Side-chain replacements in a minibinder for a Bacillales response regulator

The target was a DNA-binding response regulator from Bacillales, or possibly one domain of it: MKLLVAEDDLSVCEMLQLFFQKEQYNTTFVHDGLTAQRRLEQEDWDFVILDWMLPGKDGVSLCRDLRKQRETPIILLTARDQEQDRIQGLELGADDYVTKPFSPMELIARMKAVLRRYKASGTAGSELQGTSSSEGGEEPDNGFQTLKHKHITIQLEARTAIIQGHVITNLTPKEFELLCLFVRYPKKVFTREQLLESIWGYDYLGEERTVDVHIKRLRNKISVPDCSLIVTVWGVGYKLEE

The binder started from this sequence: MSLPDMLMWVWGYEVMMMMFERAVERAIKNGSPEALMTLEDYKEFLEDLKRQYNQLMRRVKAAQ

In silico complex, binder last:
């Protein structure tokens, strides 16, 4: 896979290079928006990762320009505390966004999810994407922009959860991703290993109890009086209560 | 786990800790109630990263 990464933080680039090399991605790093623009115009890429805040030309402008000519998968790296900027990025055609701070395994997992959607579309997977969503309960709006299940609405671009009409604003990146995963597959029982792989990635060295800690924090933040939203399936894992 | 894989994760933990430290600094400078609520979660995550980092560093030293 030929991958372009536009990121001005050299320490972040060096970290990503090591993890992407292990994935056997053919990765090129650029550190400013003008260099990124030239490489995007001169070459074809299989995937593009753009930091929002780049010297010279910002990632949103690069995303907009690329979308005028190409459907190449794009992930934007964004700061968490700017909701309006995230909405703007998705309106301009980014396939997903990853908030800083992030782990390399989170980024790789989201890249693989985007690529799976592209492959499914190319193999007439439109009906699989649509039918897969229908088995999960309520239909997702516009695919990846909004997730809905009963009392739960998730706005992916805003990274906001609404539960029984109450806006939940204090979710950490991991807690938000866990909630999204449960709402996307509401009847599925996820093992700790499946959650660890989906949210932290295949090569995460941490303990499986990291999942338990994040589930506990998520439960406490989304609790509602008459409904336990995340339930333990003893001996198996966790699921969203229907 | 091989020594090269462990050294890759040592670097990964160091950069992740750096990014969380910067997020803590931004939250403190922002000072809003929402930013300050997020601050405690980032501190907890950073302490968990430091524990995992220290465990990994002990394994690296034992392998060298």
């Amino acid at each position: 896979m030929k991958l372009l990464v536009a990121e001005d933080d050299l320490s972040v680039c060096e970290m990503l290079q090591l993890f992407f090399q292990k994935e056997q991605y053919n990765t090129t790093f650029v550190h400013d928006g003008l260099t990124a623009q030239r490489r995007l115009e001169q070459e074809d890429w299989d995937f593009v990762i753009l930091d929002w805040m780049l010297p010279g030309k910002d990632g949103v402008s690069l995303c907009r320009d690329l979308r005028k000519q190409r459907e190449t998968p794009i992930i934007l790296l964004t700061a968490r505390d700017q909701e309006q900027d995230r909405i703007q990025g998705l309106e301009l055609g980014a396939d997903d966004y990853v908030t800083k701070p992030f782990s390399p395994m989170e980024l790789i997992a989201r890249m693989k999810a985007v690529l799976r959607r592209y492959k499914a579309s190319g193999t007439a997977g439109s009906e699989l994407q649509g039918t897969s969503s229908s088995e999960g309960g309520e239909e997702p709006d516009n695919g990846f922009q909004t997730l809905k299940h009963k009392h739960i609405t998730i706005q992916l671009e805003a990274r906001t959860a609404i539960i029984q009409g109450h806006v939940i604003t204090n979710l950490t990146p991991k807690e938000f991703e866990l909630l999204c995963l449960f709402v996307r597959y509401p009847k599925k029982v996820f093992t700790r290993e499946q959650l660890l792989e989906s949210i932290w990635g295949y090569d995460y060295l941490g303990e499986e109890r990291t999942v338990d800690v994040h589930i506990k924090r998520l439960r406490n933040k989304i609790s509602v009086p008459d409904c336990s939203l995340i339930v333990t399936v003893w001996g198996v894992g966790y699921k969203l209560e229907e | 786990m091989s020594l090269p894989d462990m050294l890759m994760w040592v670097w990964g933990y160091e950069v992740m800790m750096m990014m969380f430290e910067r997020a803590v600094e931004r939250a403190i400078k922002n000072g809003s109630p929402e930013a300050l609520m997020t601050l405690e979660d980032y501190k907890e995550f950073l302490e968990d990263l430091k524990r995992q980092y220290n465990q990994l560093m002990r394994r690296v030293k034992a392998a060298q």

All structures and effects on binding were predicted by computer, and none was measured.

The first step made two replacements in the binder's first helix, G to L at position 12 and R to S at position 26. G12 had only grazed the target's M15 and F19, and R26 had brushed its K100. The pair was predicted to be harmful, so the starting design remained the reference, the best design so far. The variant could not be placed on the target with confidence. Leucine may have crowded a spot where glycine let the helix approach closely, but neither replacement was tested alone.

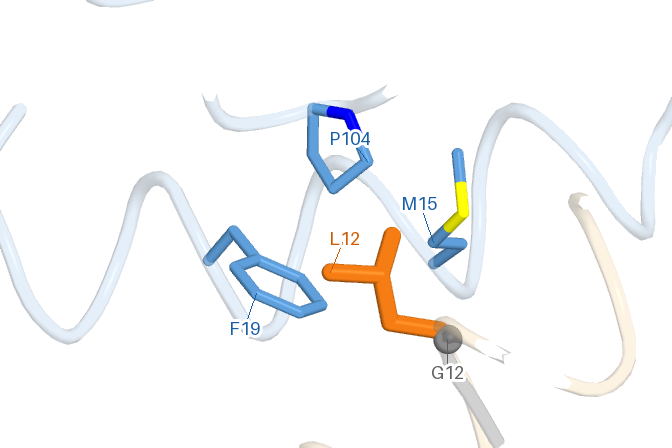
G to L at position 12, overlaid on the earlier pose near target M15, F19 and P104, with the old side chain gray, the new one orange and target residues blue. Only one of the repeated predictions is pictured each time, with dashes for its possible hydrogen bonds; the text goes by what most predictions agree on, which may be fewer bonds.

The second step replaced A with V at position 23, where alanine had rested against the target's P101. This was expected to reduce affinity, and alanine stayed. No reliable binding arrangement emerged, possibly because valine, which branches close to the backbone, needed more room than the proline ring left.

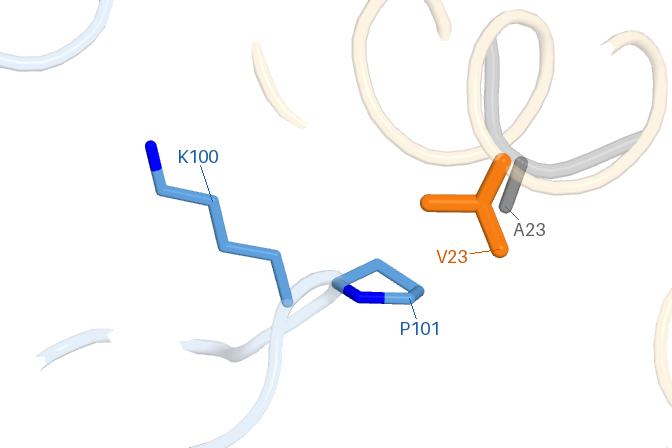
A to V at position 23, overlaid on the earlier pose beside target K100 and P101.

In the third step came F to Y at position 20, another residue that lay against target P101. Predicted to be helpful, it became part of a new reference. Tyrosine kept the proline contact while the binder shifted its position. Aromatic rings generally stack well on proline, but the contacts did not reveal what the added hydroxyl contributed.

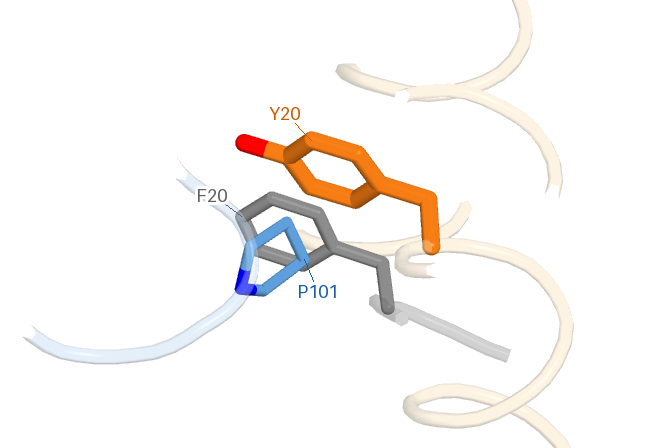
F to Y at position 20, with target P101.

The fourth step tried A to V at position 23 again, now with Y20 sharing the alanine's partner, target P101. The prediction was again for reduced affinity, and the reference stood. Once more the complex was uncertain. The same result in two backgrounds suggested that the difficulty lay with valine itself, through its bulk or its weaker tendency to form a helix.

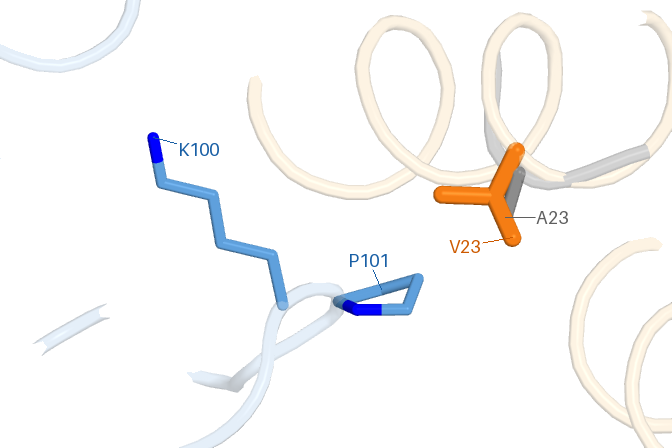
A to V at position 23, superimposed on the reference pose with target K100 and P101.

The fifth step moved to the binder's second helix with Q to M at position 52. The glutamine had made no lasting contact with the target. The replacement was predicted to be very harmful and was dropped. The variant had no dependable placement, and the contacts offered no explanation. An indirect effect of losing the polar amide, perhaps on how the binder's helices sat together, was one possibility.

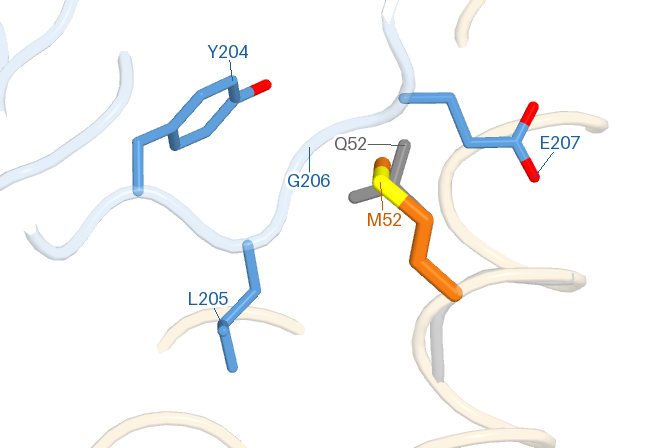
Q to M at position 52, overlaid on the reference pose near target Y204, L205, G206 and E207.

Step six shortened an acidic side chain, E to D at position 44, where glutamate had no regular partner on the target. This was predicted to be harmless but no real gain, so E44 was retained. The binder shifted, yet aspartate found no steady partner either, which probably explained why length mattered little.

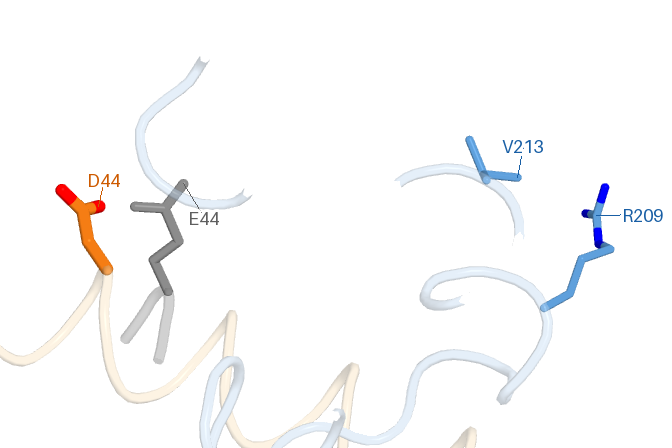
E to D at position 44, with target R209 and V213.

Step seven reversed the charge of that same unengaged residue, with E to R at position 44. Expected affinity stayed about level, and the reference was kept. Although the binder moved again, arginine formed no persistent contact. In this background, the position seemed indifferent to the sign of its charge.

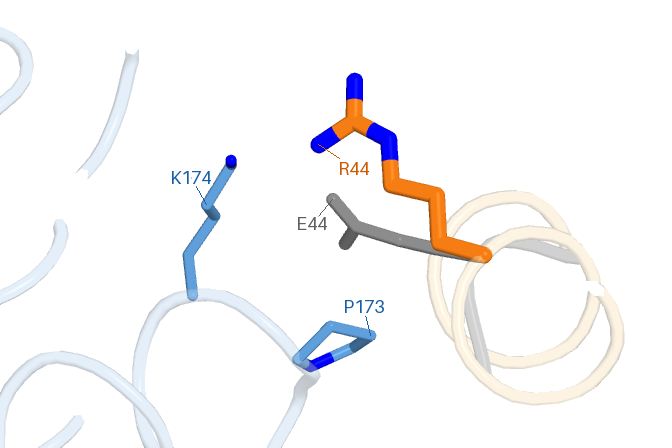
E to R at position 44 near target P173 and K174, with the old binder overlaid on the new pose.

Step eight combined W to R at position 9 with M to Q at position 16. W9 had lain against the target's F19 and M105, and M16 against its S103 and P104. Together the replacements were expected to reduce affinity, and both were discarded. No convincing complex was obtained. Polar side chains were probably poor substitutes on this largely nonpolar surface, although the cost could not be assigned to either one.

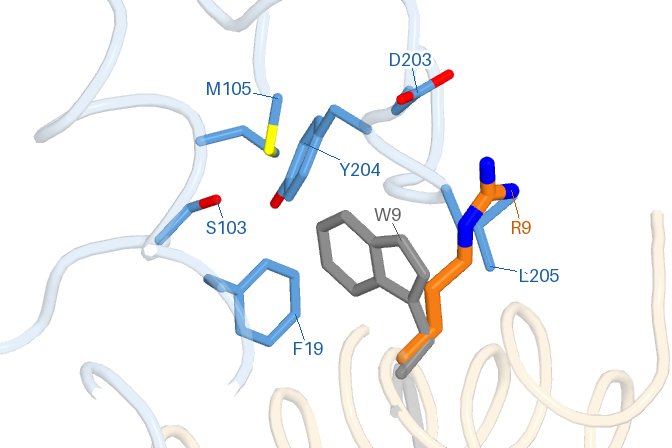
W to R at position 9, overlaid on the reference pose among target residues including F19, S103 and M105.

Step nine was W to V at position 11, where tryptophan had leaned on E14, M15 and L18 of a target helix. This replacement was expected to enhance affinity greatly, and the variant became the reference. Valine touched the same residues, with the binder in a shifted position. A compact nonpolar side chain may have let the helices settle together better than the bulky indole had allowed.

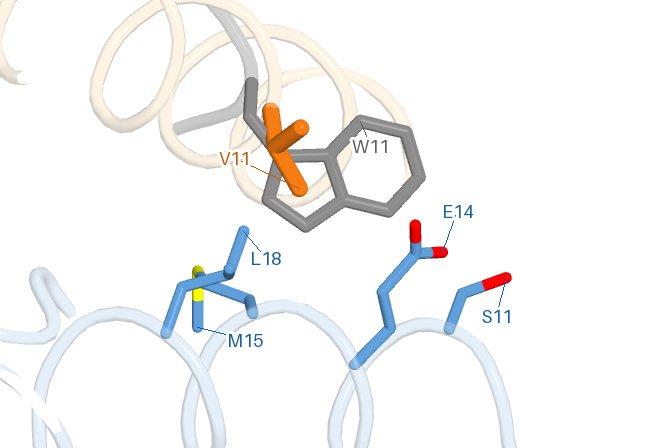
W to V at position 11, with target S11, E14, M15 and L18.

Step ten paired R to E at position 51 with Q to I at position 52. Neither original residue had touched the target consistently. A large reduction in affinity was predicted, and the pair was not kept. The new residues also lacked steady contacts, but the binder moved and its D41 lost a salt bridge to target R217. The effect therefore looked indirect. Both variants with a nonpolar residue at position 52 had now fared badly, though here the charge reversal at 51 could also have been responsible.

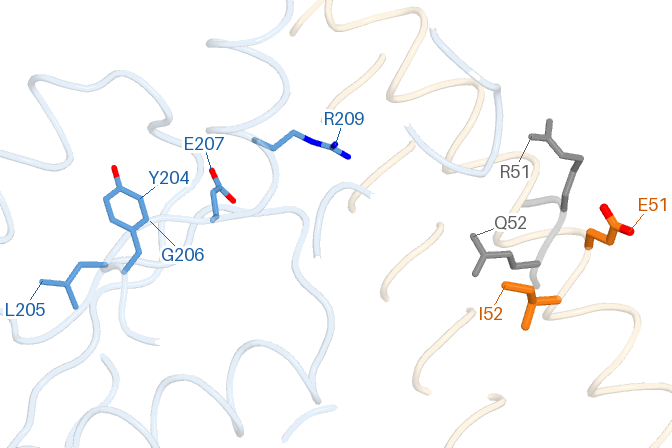
R to E at position 51 and Q to I at position 52, with target Y204 through E207 and R209.

Step eleven introduced M to Q at position 8. Methionine had nestled among the target's L18, F19 and K22. The change was predicted to be very harmful, so M8 stayed. Glutamine still touched F19 and formed a hydrogen bond to the backbone of L18, while binder D41 gained a salt bridge to target K221. These polar contacts apparently could not repay the lost hydrophobic packing. An amide must give up its bonds to water to enter an interface, so a new hydrogen bond need not be a net gain.

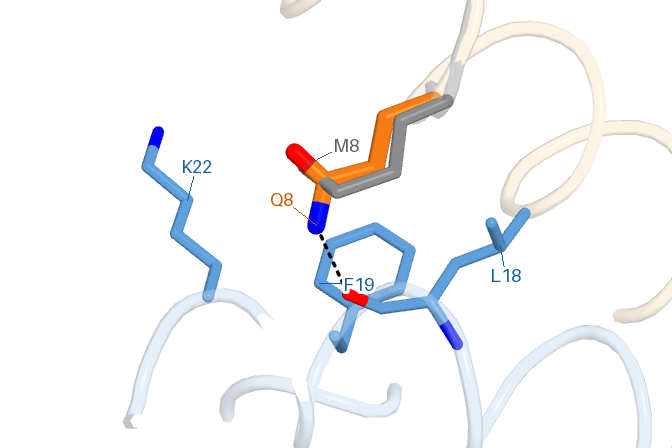
M to Q at position 8 beside target L18, F19 and K22, with the old binder overlaid on the new pose.

In step twelve, D to E at position 5 lengthened a residue that had formed a salt bridge with target K22. The prediction was essentially neutral, leaving the reference as it was. Glutamate made the same bridge, suggesting that the flexible lysine could reach either acid.

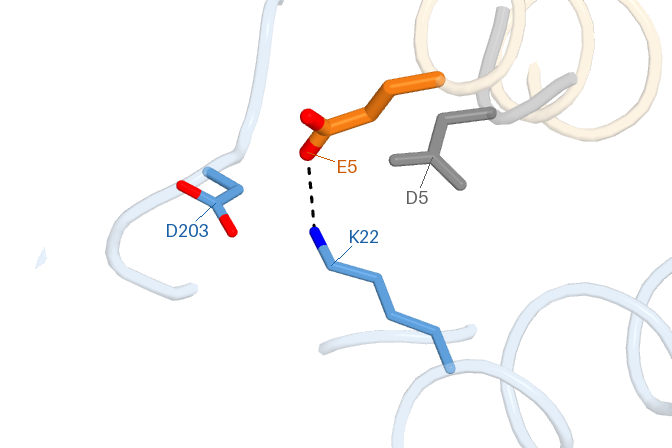
D to E at position 5, with target K22 and D203.

Step thirteen made two replacements in the second helix, T to D at position 38 and F to H at position 45. Neither old residue had a stable target contact. The combination was predicted to be helpful, and both entered the reference. D38 remained unengaged, whereas H45 formed a hydrogen bond to the backbone of target L171 and rested against T172 and P173. Histidine offers ring nitrogens that phenylalanine lacks, a plausible source of the gain, but its effect was not separated from that of D38. Meanwhile, binder Y42 left target P101 and binder D41 lost its bridge to target R217, so neither contact appeared essential.

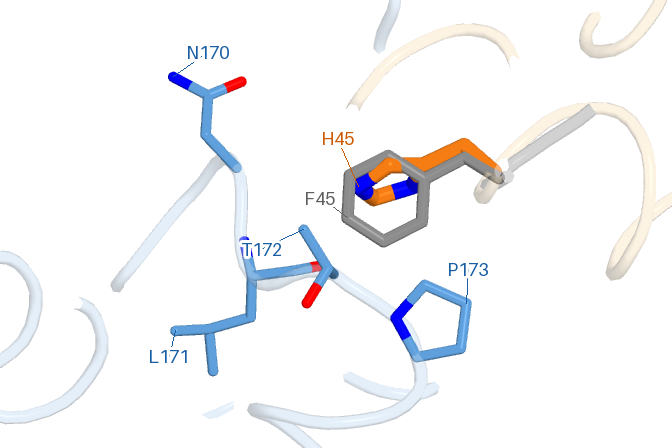
F to H at position 45 beside target N170, L171, T172 and P173, with the old binder overlaid on the new pose.

Step fourteen tested M to L at position 1, at the binder's tip, where methionine had only skimmed target E157. Little change in affinity was expected, and the replacement was not carried forward. Leucine made no lasting contact, consistent with a chain end that contributed little.

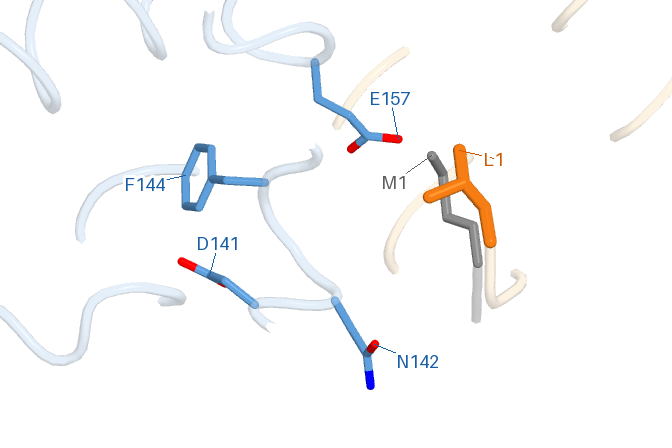
M to L at position 1, with target D141, N142, F144 and E157.

Step fifteen was V to S at position 15, where valine had fitted against the target's S11, V12 and M15. Serine was expected to reduce affinity, so valine was retained. The new side chain formed a hydrogen bond to target S11 and still touched M15, but no longer reached V12. As at position 8, a hydrogen bond seemed a poor trade for nonpolar packing.

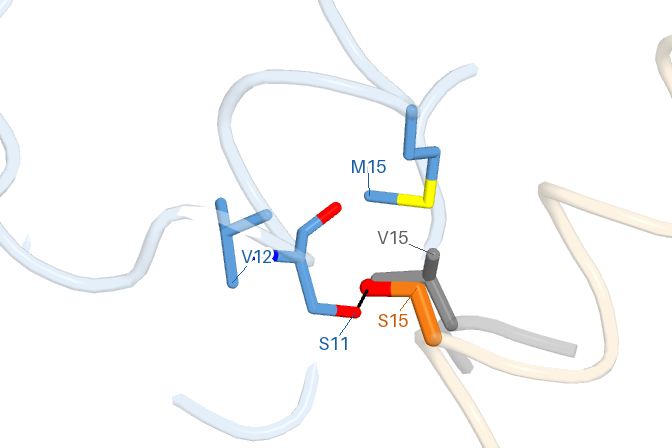
V to S at position 15, with target S11, V12 and M15.

The best design overall carried V11, Y20, D38 and H45, which together were expected to enhance affinity greatly over the start. Its modelled interface was a confident one, and its sequence was: MSLPDMLMWVVGYEVMMMMYERAVERAIKNGSPEALMDLEDYKEHLEDLKRQYNQLMRRVKAAQ

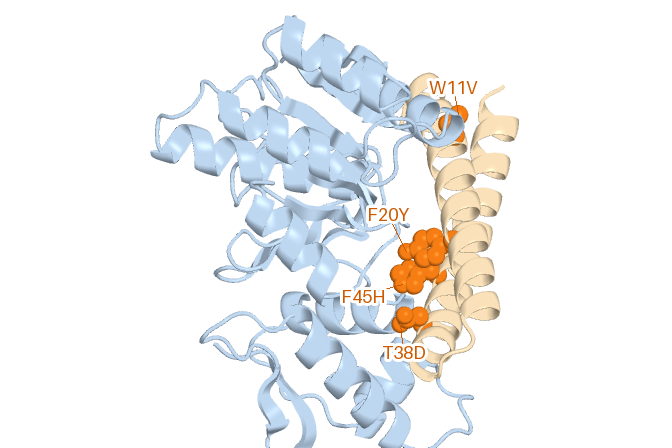
The whole final complex, with the target pale blue, the binder pale orange and side chains that differ from the start as orange spheres.

Against this target, the predictions favored a first helix with a closely fitting nonpolar face. Binder M8, W9, V11 and V15 covered the target helix running from S11 to K22, with compact valine much preferred to tryptophan at position 11. Binder M16, M19, Y20 and A23 met the target stretch from P101 to P104, where tyrosine was preferred to phenylalanine at 20 and alanine to valine at 23. Salt bridges flanked this face, from either acid at binder position 5 to target K22 and from binder R22 to target D9.

On the second helix, the favored design set H45, introduced along with D38, against the target's L171 to P173 loop. Binder D41, E44 and D48 also touched that loop in the final model, and D48 paired with target R159. The predictions argued against polar replacements at binder positions 8 and 15, even ones that added a hydrogen bond, and against a nonpolar residue in place of Q52. They also disfavored the binder combinations L12 with S26 and R9 with Q16, each judged only as a pair.